How does a small protein grip a helical surface where greasy and charged groups lie side by side? The target, a DUF1722 domain-containing protein from Planococcaceae, offers a patch of phenylalanine, tryptophan and leucine bordered by arginines, glutamates, histidines and a lysine. A binder has to cover the nonpolar atoms while leaving the charges either paired or in water.

The target sequence is: MDKKRKEKERLWRTSKYEVLAHSESTYRFIQQRVNEASYDEVARWIDEAKRIEPTTGAVTNAYEHMWGYFKKKATTEERRIVFEQLHRFQHGELVEHDLWKTLYELAERYEETYLLQSTLLVPFKR

The starting design, a 92-residue minibinder, is: MTPEEFKRADAALAALIDAAMDWYRALRHYNPQSPDSILRDFLKANVDRDKAQFKEALRVAREAGVSQADLNEVFFPIRAIAPPEDITFLDE

Structures and outcomes here are all computed, so a prediction settles each comparison and nothing is measured.

At the start, the binder's first helix runs along the site from target Thr76 past Phe83 to Gln90, and its third helix lies beside target Arg80 and His87. Each variant makes one replacement in the binder and is compared with the reference, the best design so far.

Binder Pro77, in the third helix, rests against target Phe83 and His87. Is Pro77→Lys a neutral change as far as predicted binding goes?

Result: No, it is predicted to be beneficial, and this variant becomes the reference. Lys77 keeps those contacts and adds packing and a salt bridge with target Glu84. Nearby, binder Glu73 settles against target Arg80, while binder Phe76 eases away from target His87. Lysine probably suits this spot because its hydrocarbon stem can lie along the rings while its charged tip reaches the glutamate.

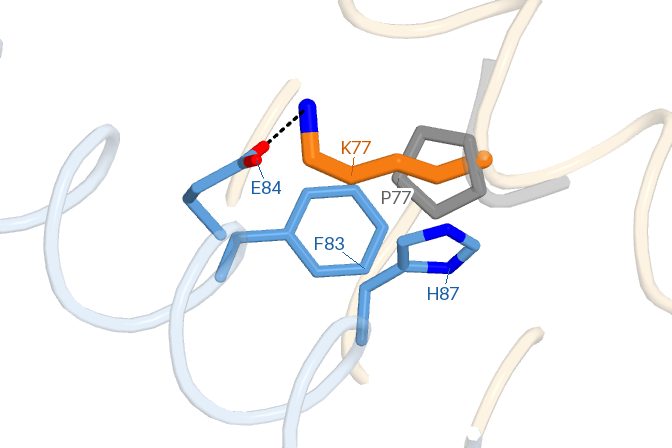
Pro77→Lys is shown with the old side chain in gray, the new one in orange, and target Phe83, Glu84 and His87 in blue. The close-ups each come from a single predicted structure, whose polar contacts are dashed; the text goes by what most predictions agree on, which may be fewer bonds.

Binder Arg25, in the first helix, lies against target Glu64. Would the Arg25→Tyr variant be expected to outcompete the reference for the target?

Result: No, it is predicted to lose by a wide margin, so Arg25 stays. Tyr25 still touches target Glu64, and binder Met21 and Phe76 gain contacts, but binder Ala14 and Asp18 let go of target Arg79, breaking a salt bridge. Perhaps trading a positive charge for a stiff ring beside the glutamate shifts how the whole helix sits.

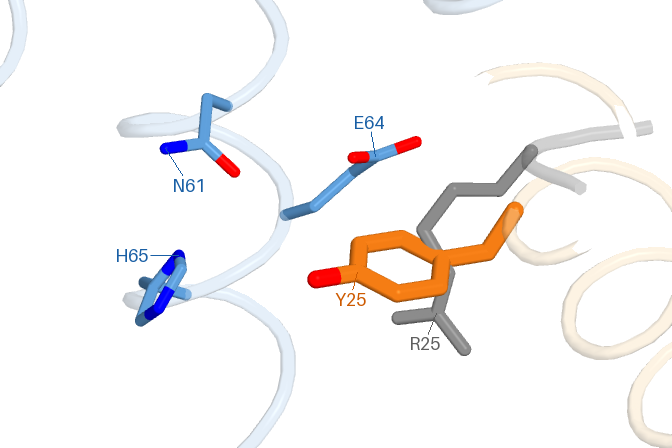
Arg25→Tyr is shown with target Asn61, Glu64 and His65.

Binder Glu73, in the third helix, leans on target Arg80 and forms a salt bridge with it. True or false: Glu73→Val strengthens predicted binding.

Result: False; predicted binding gets far weaker, and Glu73 is kept. The variant cannot be placed reliably on the target, so its contacts are unknown. Valine is short and uncharged and favors helices less than glutamate does; losing the pairing with the arginine is the likeliest cost.

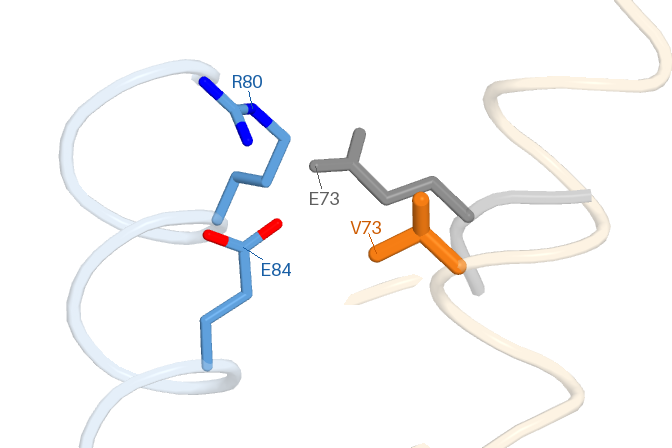
Glu73→Val is shown with target Arg80 and Glu84.

Binder Phe76, a turn further along, only grazes target His87. Does Phe76→Val leave the binder with better or worse predicted binding than the reference?

Result: Neither; computed binding looks about equal, and the reference keeps Phe76. Val76 makes no lasting contact with the target. The large ring apparently contributes little here, which would explain why shrinking it is tolerated.

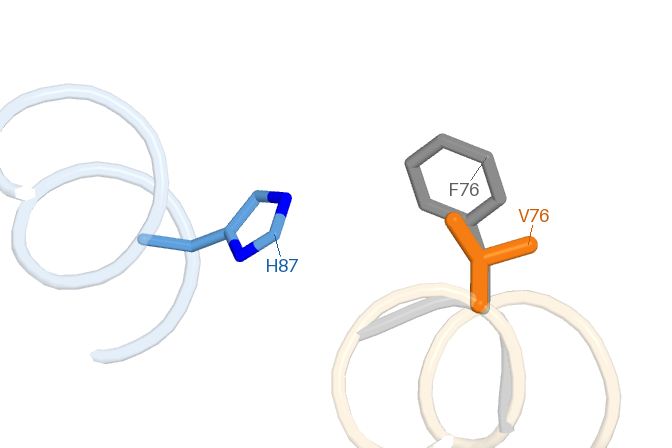
Phe76→Val is shown with target His87.

Binder Ala14 sits within the first helix, against target Thr76 and Arg79. Does the Ala14→Pro variant gain or lose predicted affinity?

Result: It loses a great deal of predicted affinity, and Ala14 remains. No dependable bound arrangement emerges. Proline lacks the amide hydrogen that a helix uses for backbone hydrogen bonding, so it plausibly distorts the helix just where it meets the target.

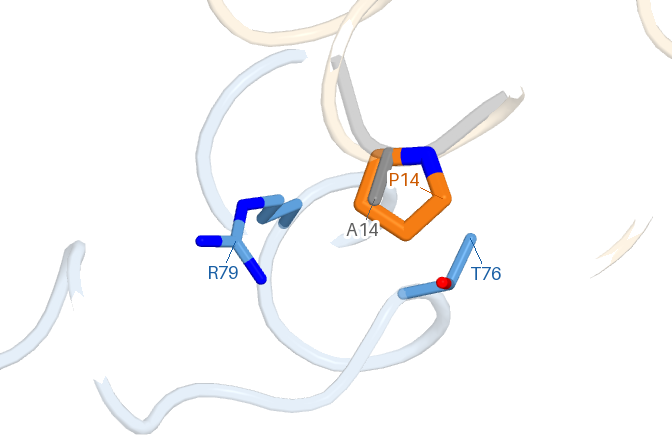
Ala14→Pro is shown overlaid on the reference's pose, with target Thr76 and Arg79.

Binder Ala80, in the third helix, is just within reach of target His87 and His91. Briefly: Ala80→Thr and binding?

Result: No appreciable effect is predicted, and the replacement is not carried forward. Thr80 does make firmer contact with target His87, but a little extra packing at the rim of the site seems to be worth little.

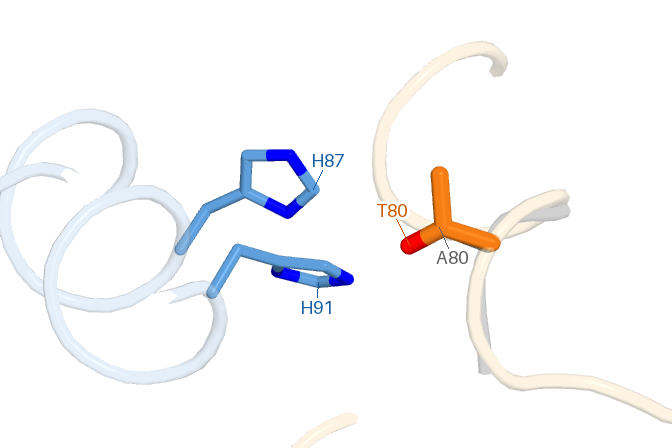
Ala80→Thr is shown with target His87 and His91.

Binder Lys77 lies across target Phe83, Glu84 and His87, pairing its charge with the glutamate. Is Lys77→Ala a neutral change for predicted binding?

Result: No, it is predicted to be detrimental, so Lys77 stays. Ala77 still touches target Phe83 and His87 but cannot reach Glu84. Binder Glu73 stops packing against target Arg80, and binder Phe76 returns to target His87. This resembles the arrangement with proline, suggesting that lysine's advantage involves more than ridding a helix of proline.

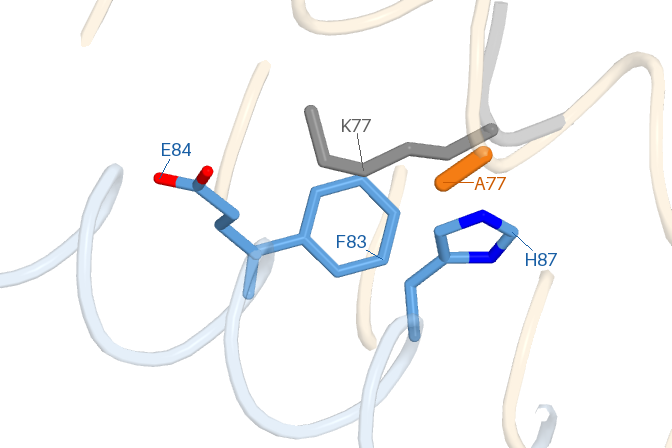
Lys77→Ala is shown with target Phe83, Glu84 and His87.

Binder Tyr24, in the first helix, contacts target Phe83, His87 and Gln90 and hydrogen-bonds to the histidine. Would the Tyr24→Phe variant be expected to outcompete the reference?

Result: Plausibly not; they look evenly matched in the prediction, and Tyr24 is retained. Phe24 gives up target His87 but keeps Phe83 and Gln90 and adds Leu86. Binder Met21 also reaches target Leu86, and binder Phe76 meets target His87. Either the hydroxyl matters little or the added packing makes up for it.

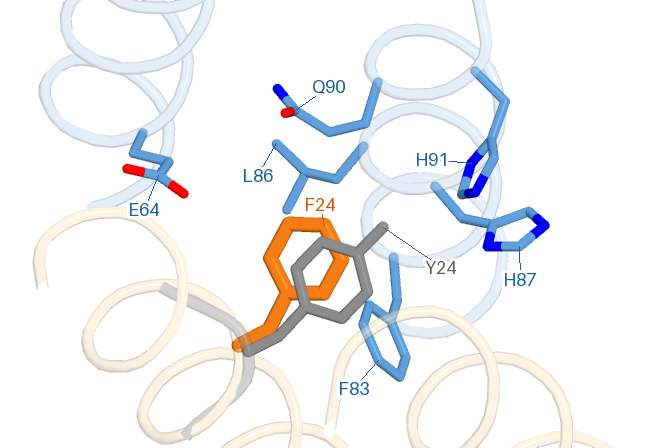
Tyr24→Phe is shown with target Glu64, Phe83, Leu86, His87, Gln90 and His91.

Binder Arg28, late in the first helix, touches target Thr60 and Gln90 and forms a salt bridge with Glu64. True or false: Arg28→Trp strengthens predicted binding.

Result: False; modelled binding gets weaker, and Arg28 stays. Trp28 keeps target Thr60 and Gln90 and spreads onto Thr56 and Gly57, while binder Met21 picks up target Val82. The salt bridge is gone, however, and the broader contact apparently does not repay that loss.

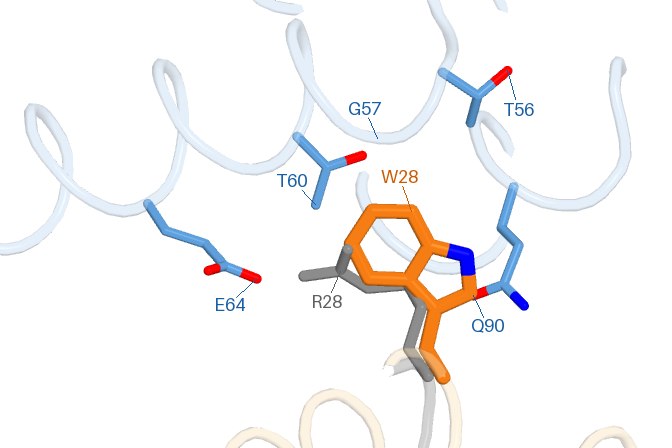
Arg28→Trp is shown with target Thr56, Gly57, Thr60, Glu64 and Gln90.

Binder Asp18, midway along the first helix, sits against target Arg79 in a salt bridge. Does Asp18→Trp leave predicted binding better or worse than the reference's?

Result: Far worse, by the prediction, so Asp18 is kept. The complex is too uncertain for new contacts to be read. A likely explanation is that the target's arginine loses its partner while a bulky ring crowds a space that suited a small acid.

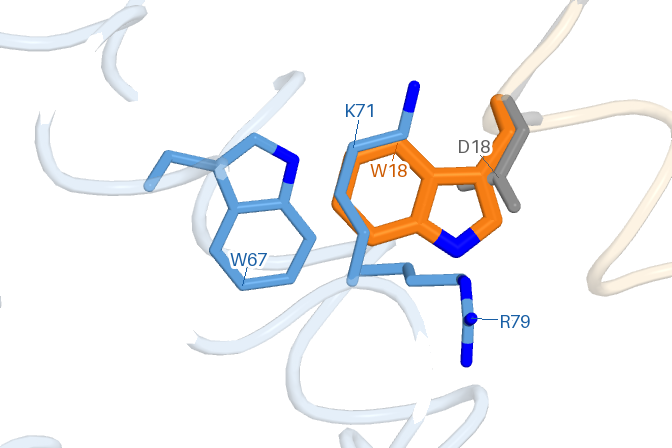
Asp18→Trp is shown overlaid on the reference's pose, with target Trp67, Lys71 and Arg79.

Return to binder Arg28, which pairs with target Glu64 and lies against Thr60 and Gln90. Does the Arg28→Tyr variant gain or lose predicted affinity?

Result: It loses predicted affinity, and the reference stands. Tyr28 touches target Gly57 and Gln90 and hydrogen-bonds to the glycine's backbone, but leaves Thr60 and Glu64. Tyrosine and tryptophan both find new contacts and both fall short, which points to arginine's charge as the useful feature.

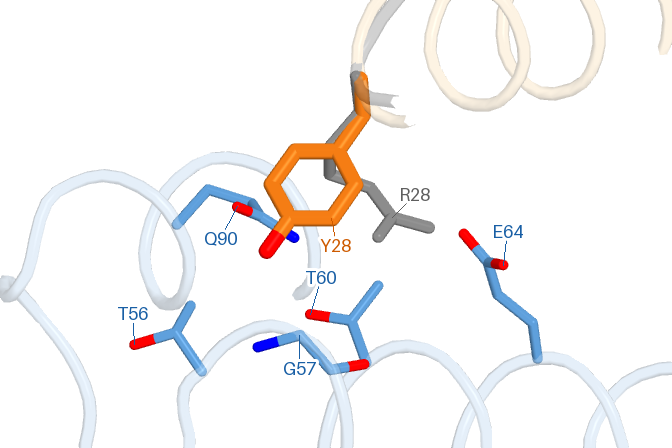
Arg28→Tyr is shown with target Thr56, Gly57, Thr60, Glu64 and Gln90.

Binder Lys77 offers both a long chain, lying on target Phe83, Glu84 and His87, and a charge that pairs with the glutamate. Briefly: Lys77→Met and binding?

Result: It is predicted to impair binding, and Lys77 remains. Met77 touches the same target residues without the salt bridge, and binder Glu73 again loses its packing against target Arg80. Methionine is close to lysine in length but neutral, so this result, taken with alanine's, argues that the positive tip is what counts.

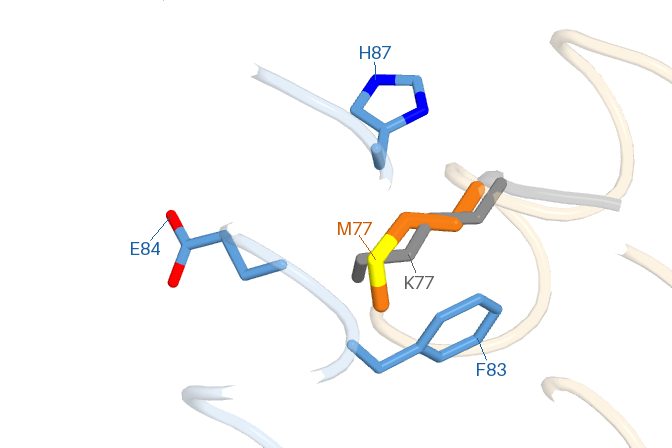
Lys77→Met is shown with target Phe83, Glu84 and His87.

Binder Val74, in the third helix, makes only glancing contact with target Phe83. Is Val74→Ala neutral as far as predicted binding goes?

Result: No, it is predicted to be severely detrimental, and Val74 stays. The variant has no trustworthy placement on the target. So faint a contact does not explain so large a loss; valine may instead support the packing between the binder's own helices.

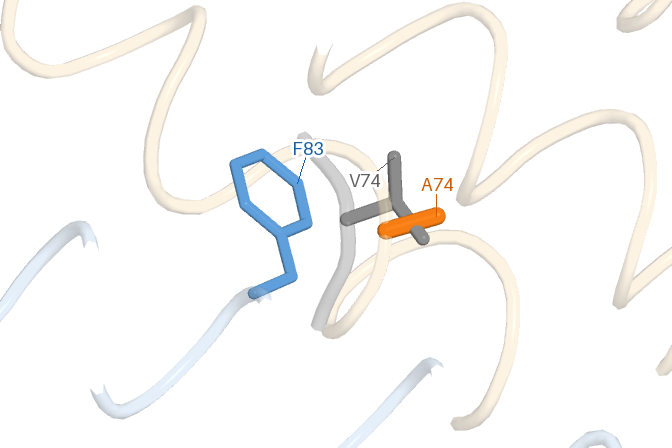
Val74→Ala is shown overlaid on the reference's pose, with target Phe83.

Binder Ala20, in the first helix, sits against the side of target Phe83. Would the Ala20→Gly variant be expected to outcompete the reference?

Result: No, it is predicted to lose heavily, so Ala20 is retained. How the variant would sit on the target is unresolved. Glycine removes a methyl group beside the target's ring and also makes a helix more flexible, and either could be responsible.

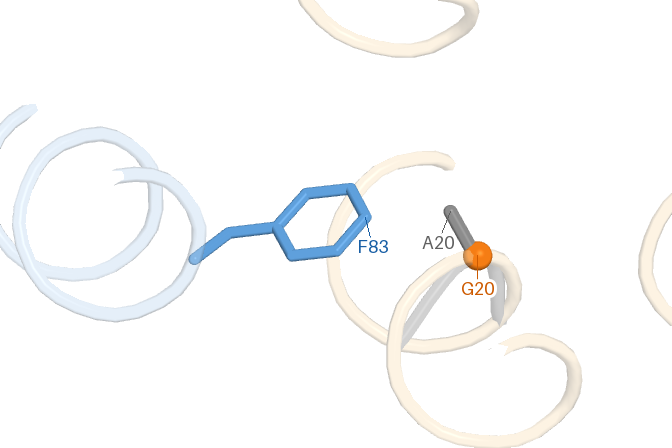
Ala20→Gly is shown overlaid on the reference's pose, with target Phe83.

Binder Phe42 belongs to the second helix and has no consistent contact with the target. True or false: Phe42→Lys strengthens predicted binding.

Result: True, predicted binding improves, and this variant, carrying both Lys42 and Lys77, becomes the reference. Lys42 has no consistent target contact either. Elsewhere, binder Met21 gains packing against target Leu86, and binder Phe76 against target His87. The effect may be indirect, through a small adjustment of the helices, but the contacts do not establish a cause.

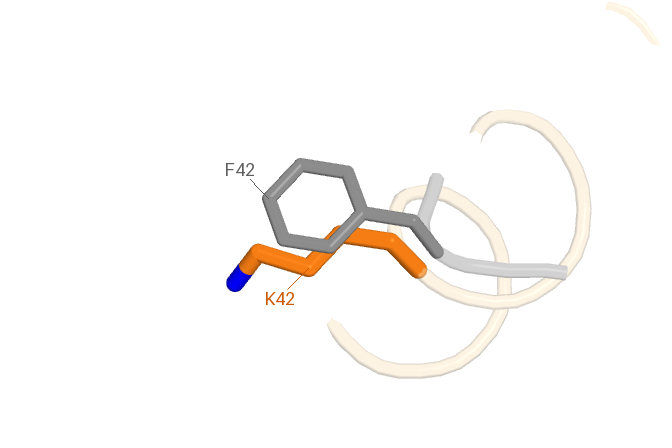
Phe42→Lys is shown, with no target residue near enough to be drawn.

Binder Asn72, in the third helix, makes no sustained contact with the target. Does Asn72→Asp leave predicted binding better or worse than the new reference's?

Result: Neither; predicted binding looks about equal, and Asn72 stays. Asp72 does not engage the target either. It is nearly the same shape as asparagine, and its added charge presumably remains in water.

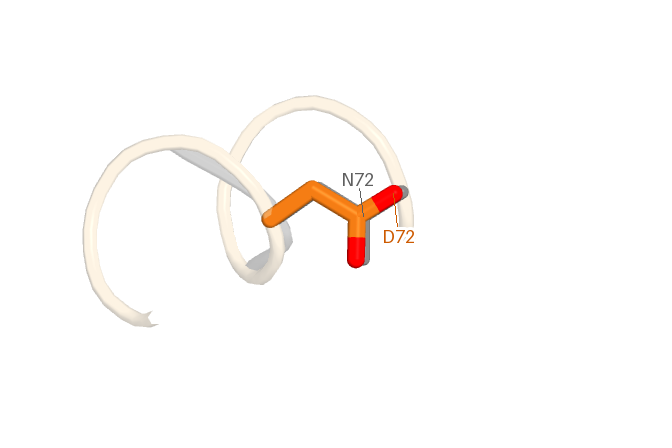
Asn72→Asp is shown, with no target residue near enough to be drawn.

In the current reference, binder Phe76 rests on target His87. Does the Phe76→Tyr variant gain or lose predicted affinity?

Result: Neither; predicted affinity is essentially unchanged, and Phe76 is kept. Tyr76 holds the contact with target His87 and adds a hydrogen bond to Glu84. An exposed hydrogen bond may gain little because it replaces bonds to water. Together with the earlier valine, this suggests a tolerant position.

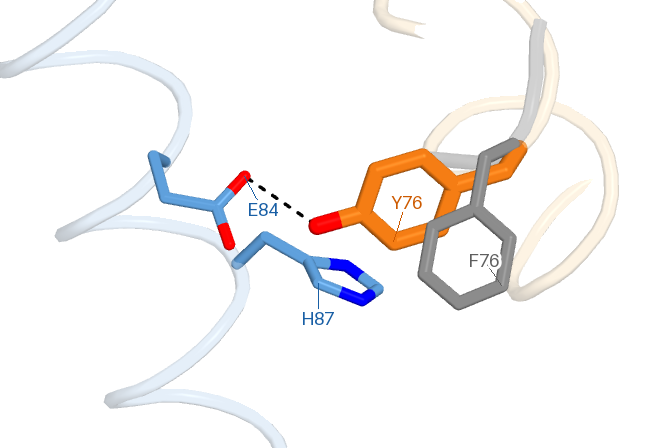
Phe76→Tyr is shown with target Glu84 and His87.

Binder Ile17, in the first helix, nestles among target Arg79, Arg80 and Phe83. Briefly: Ile17→Ser and binding?

Result: It greatly impairs predicted binding, and Ile17 stays. No reliable picture of the complex is obtained. Isoleucine probably fills the space between the target's aromatic ring and the hydrocarbon stems of its arginines, which a small, polar serine could not do.

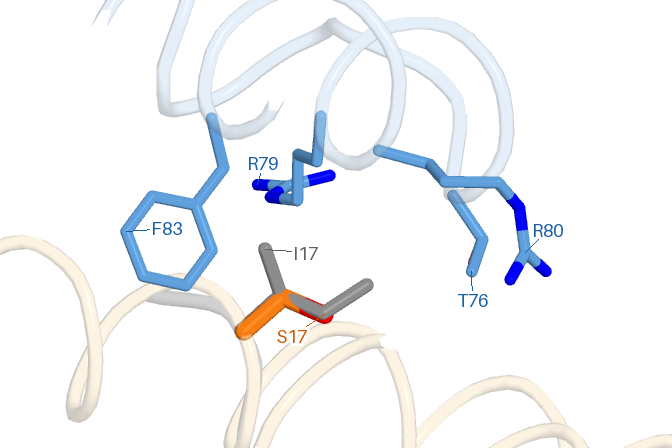
Ile17→Ser is shown overlaid on the reference's pose, with target Thr76, Arg79, Arg80 and Phe83.

The best design overall carries Pro77→Lys and Phe42→Lys. It is predicted to bind far better than the starting design, and its interface is modelled with confidence.

Its sequence is: MTPEEFKRADAALAALIDAAMDWYRALRHYNPQSPDSILRDKLKANVDRDKAQFKEALRVAREAGVSQADLNEVFFKIRAIAPPEDITFLDE

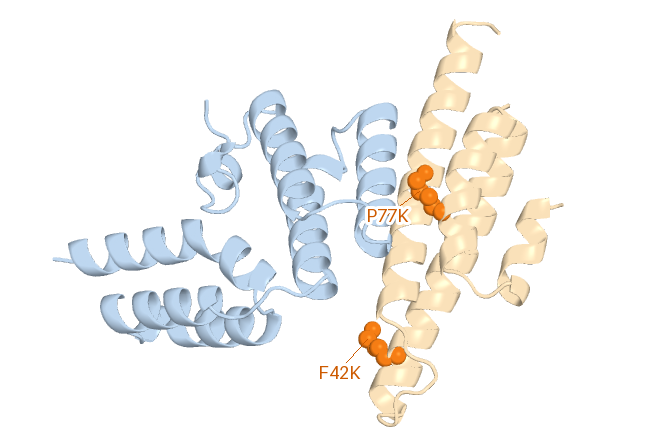
The whole final complex is shown with the target in pale blue, the binder in pale orange, and the side chains from Phe42→Lys and Pro77→Lys as orange spheres.

What, then, does this target want from a binder? The predictions favor a nonpolar center around target Phe83, with a substantial hydrophobic side chain at binder Ile17, the methyl of Ala20, and Val74 close by. Tyrosine and phenylalanine serve about equally at binder position 24. Binder Met21 also covers this patch, though it is never varied.

Around that center, the predictions favor complementary charges: binder Asp18 and Glu73 facing target Arg79 and Arg80, binder Arg25 and Arg28 beside target Glu64, and binder Lys77 reaching target Glu84. They also prefer lysine to phenylalanine at binder position 42, away from the interface, while binder positions 72, 76 and 80 tolerate the replacements tried. They disfavor proline or glycine in the contacting stretch of the first helix, shrinking the binder's Ile17 or Val74, and exchanging a well-placed charge for a neutral side chain, even one that touches more of the target.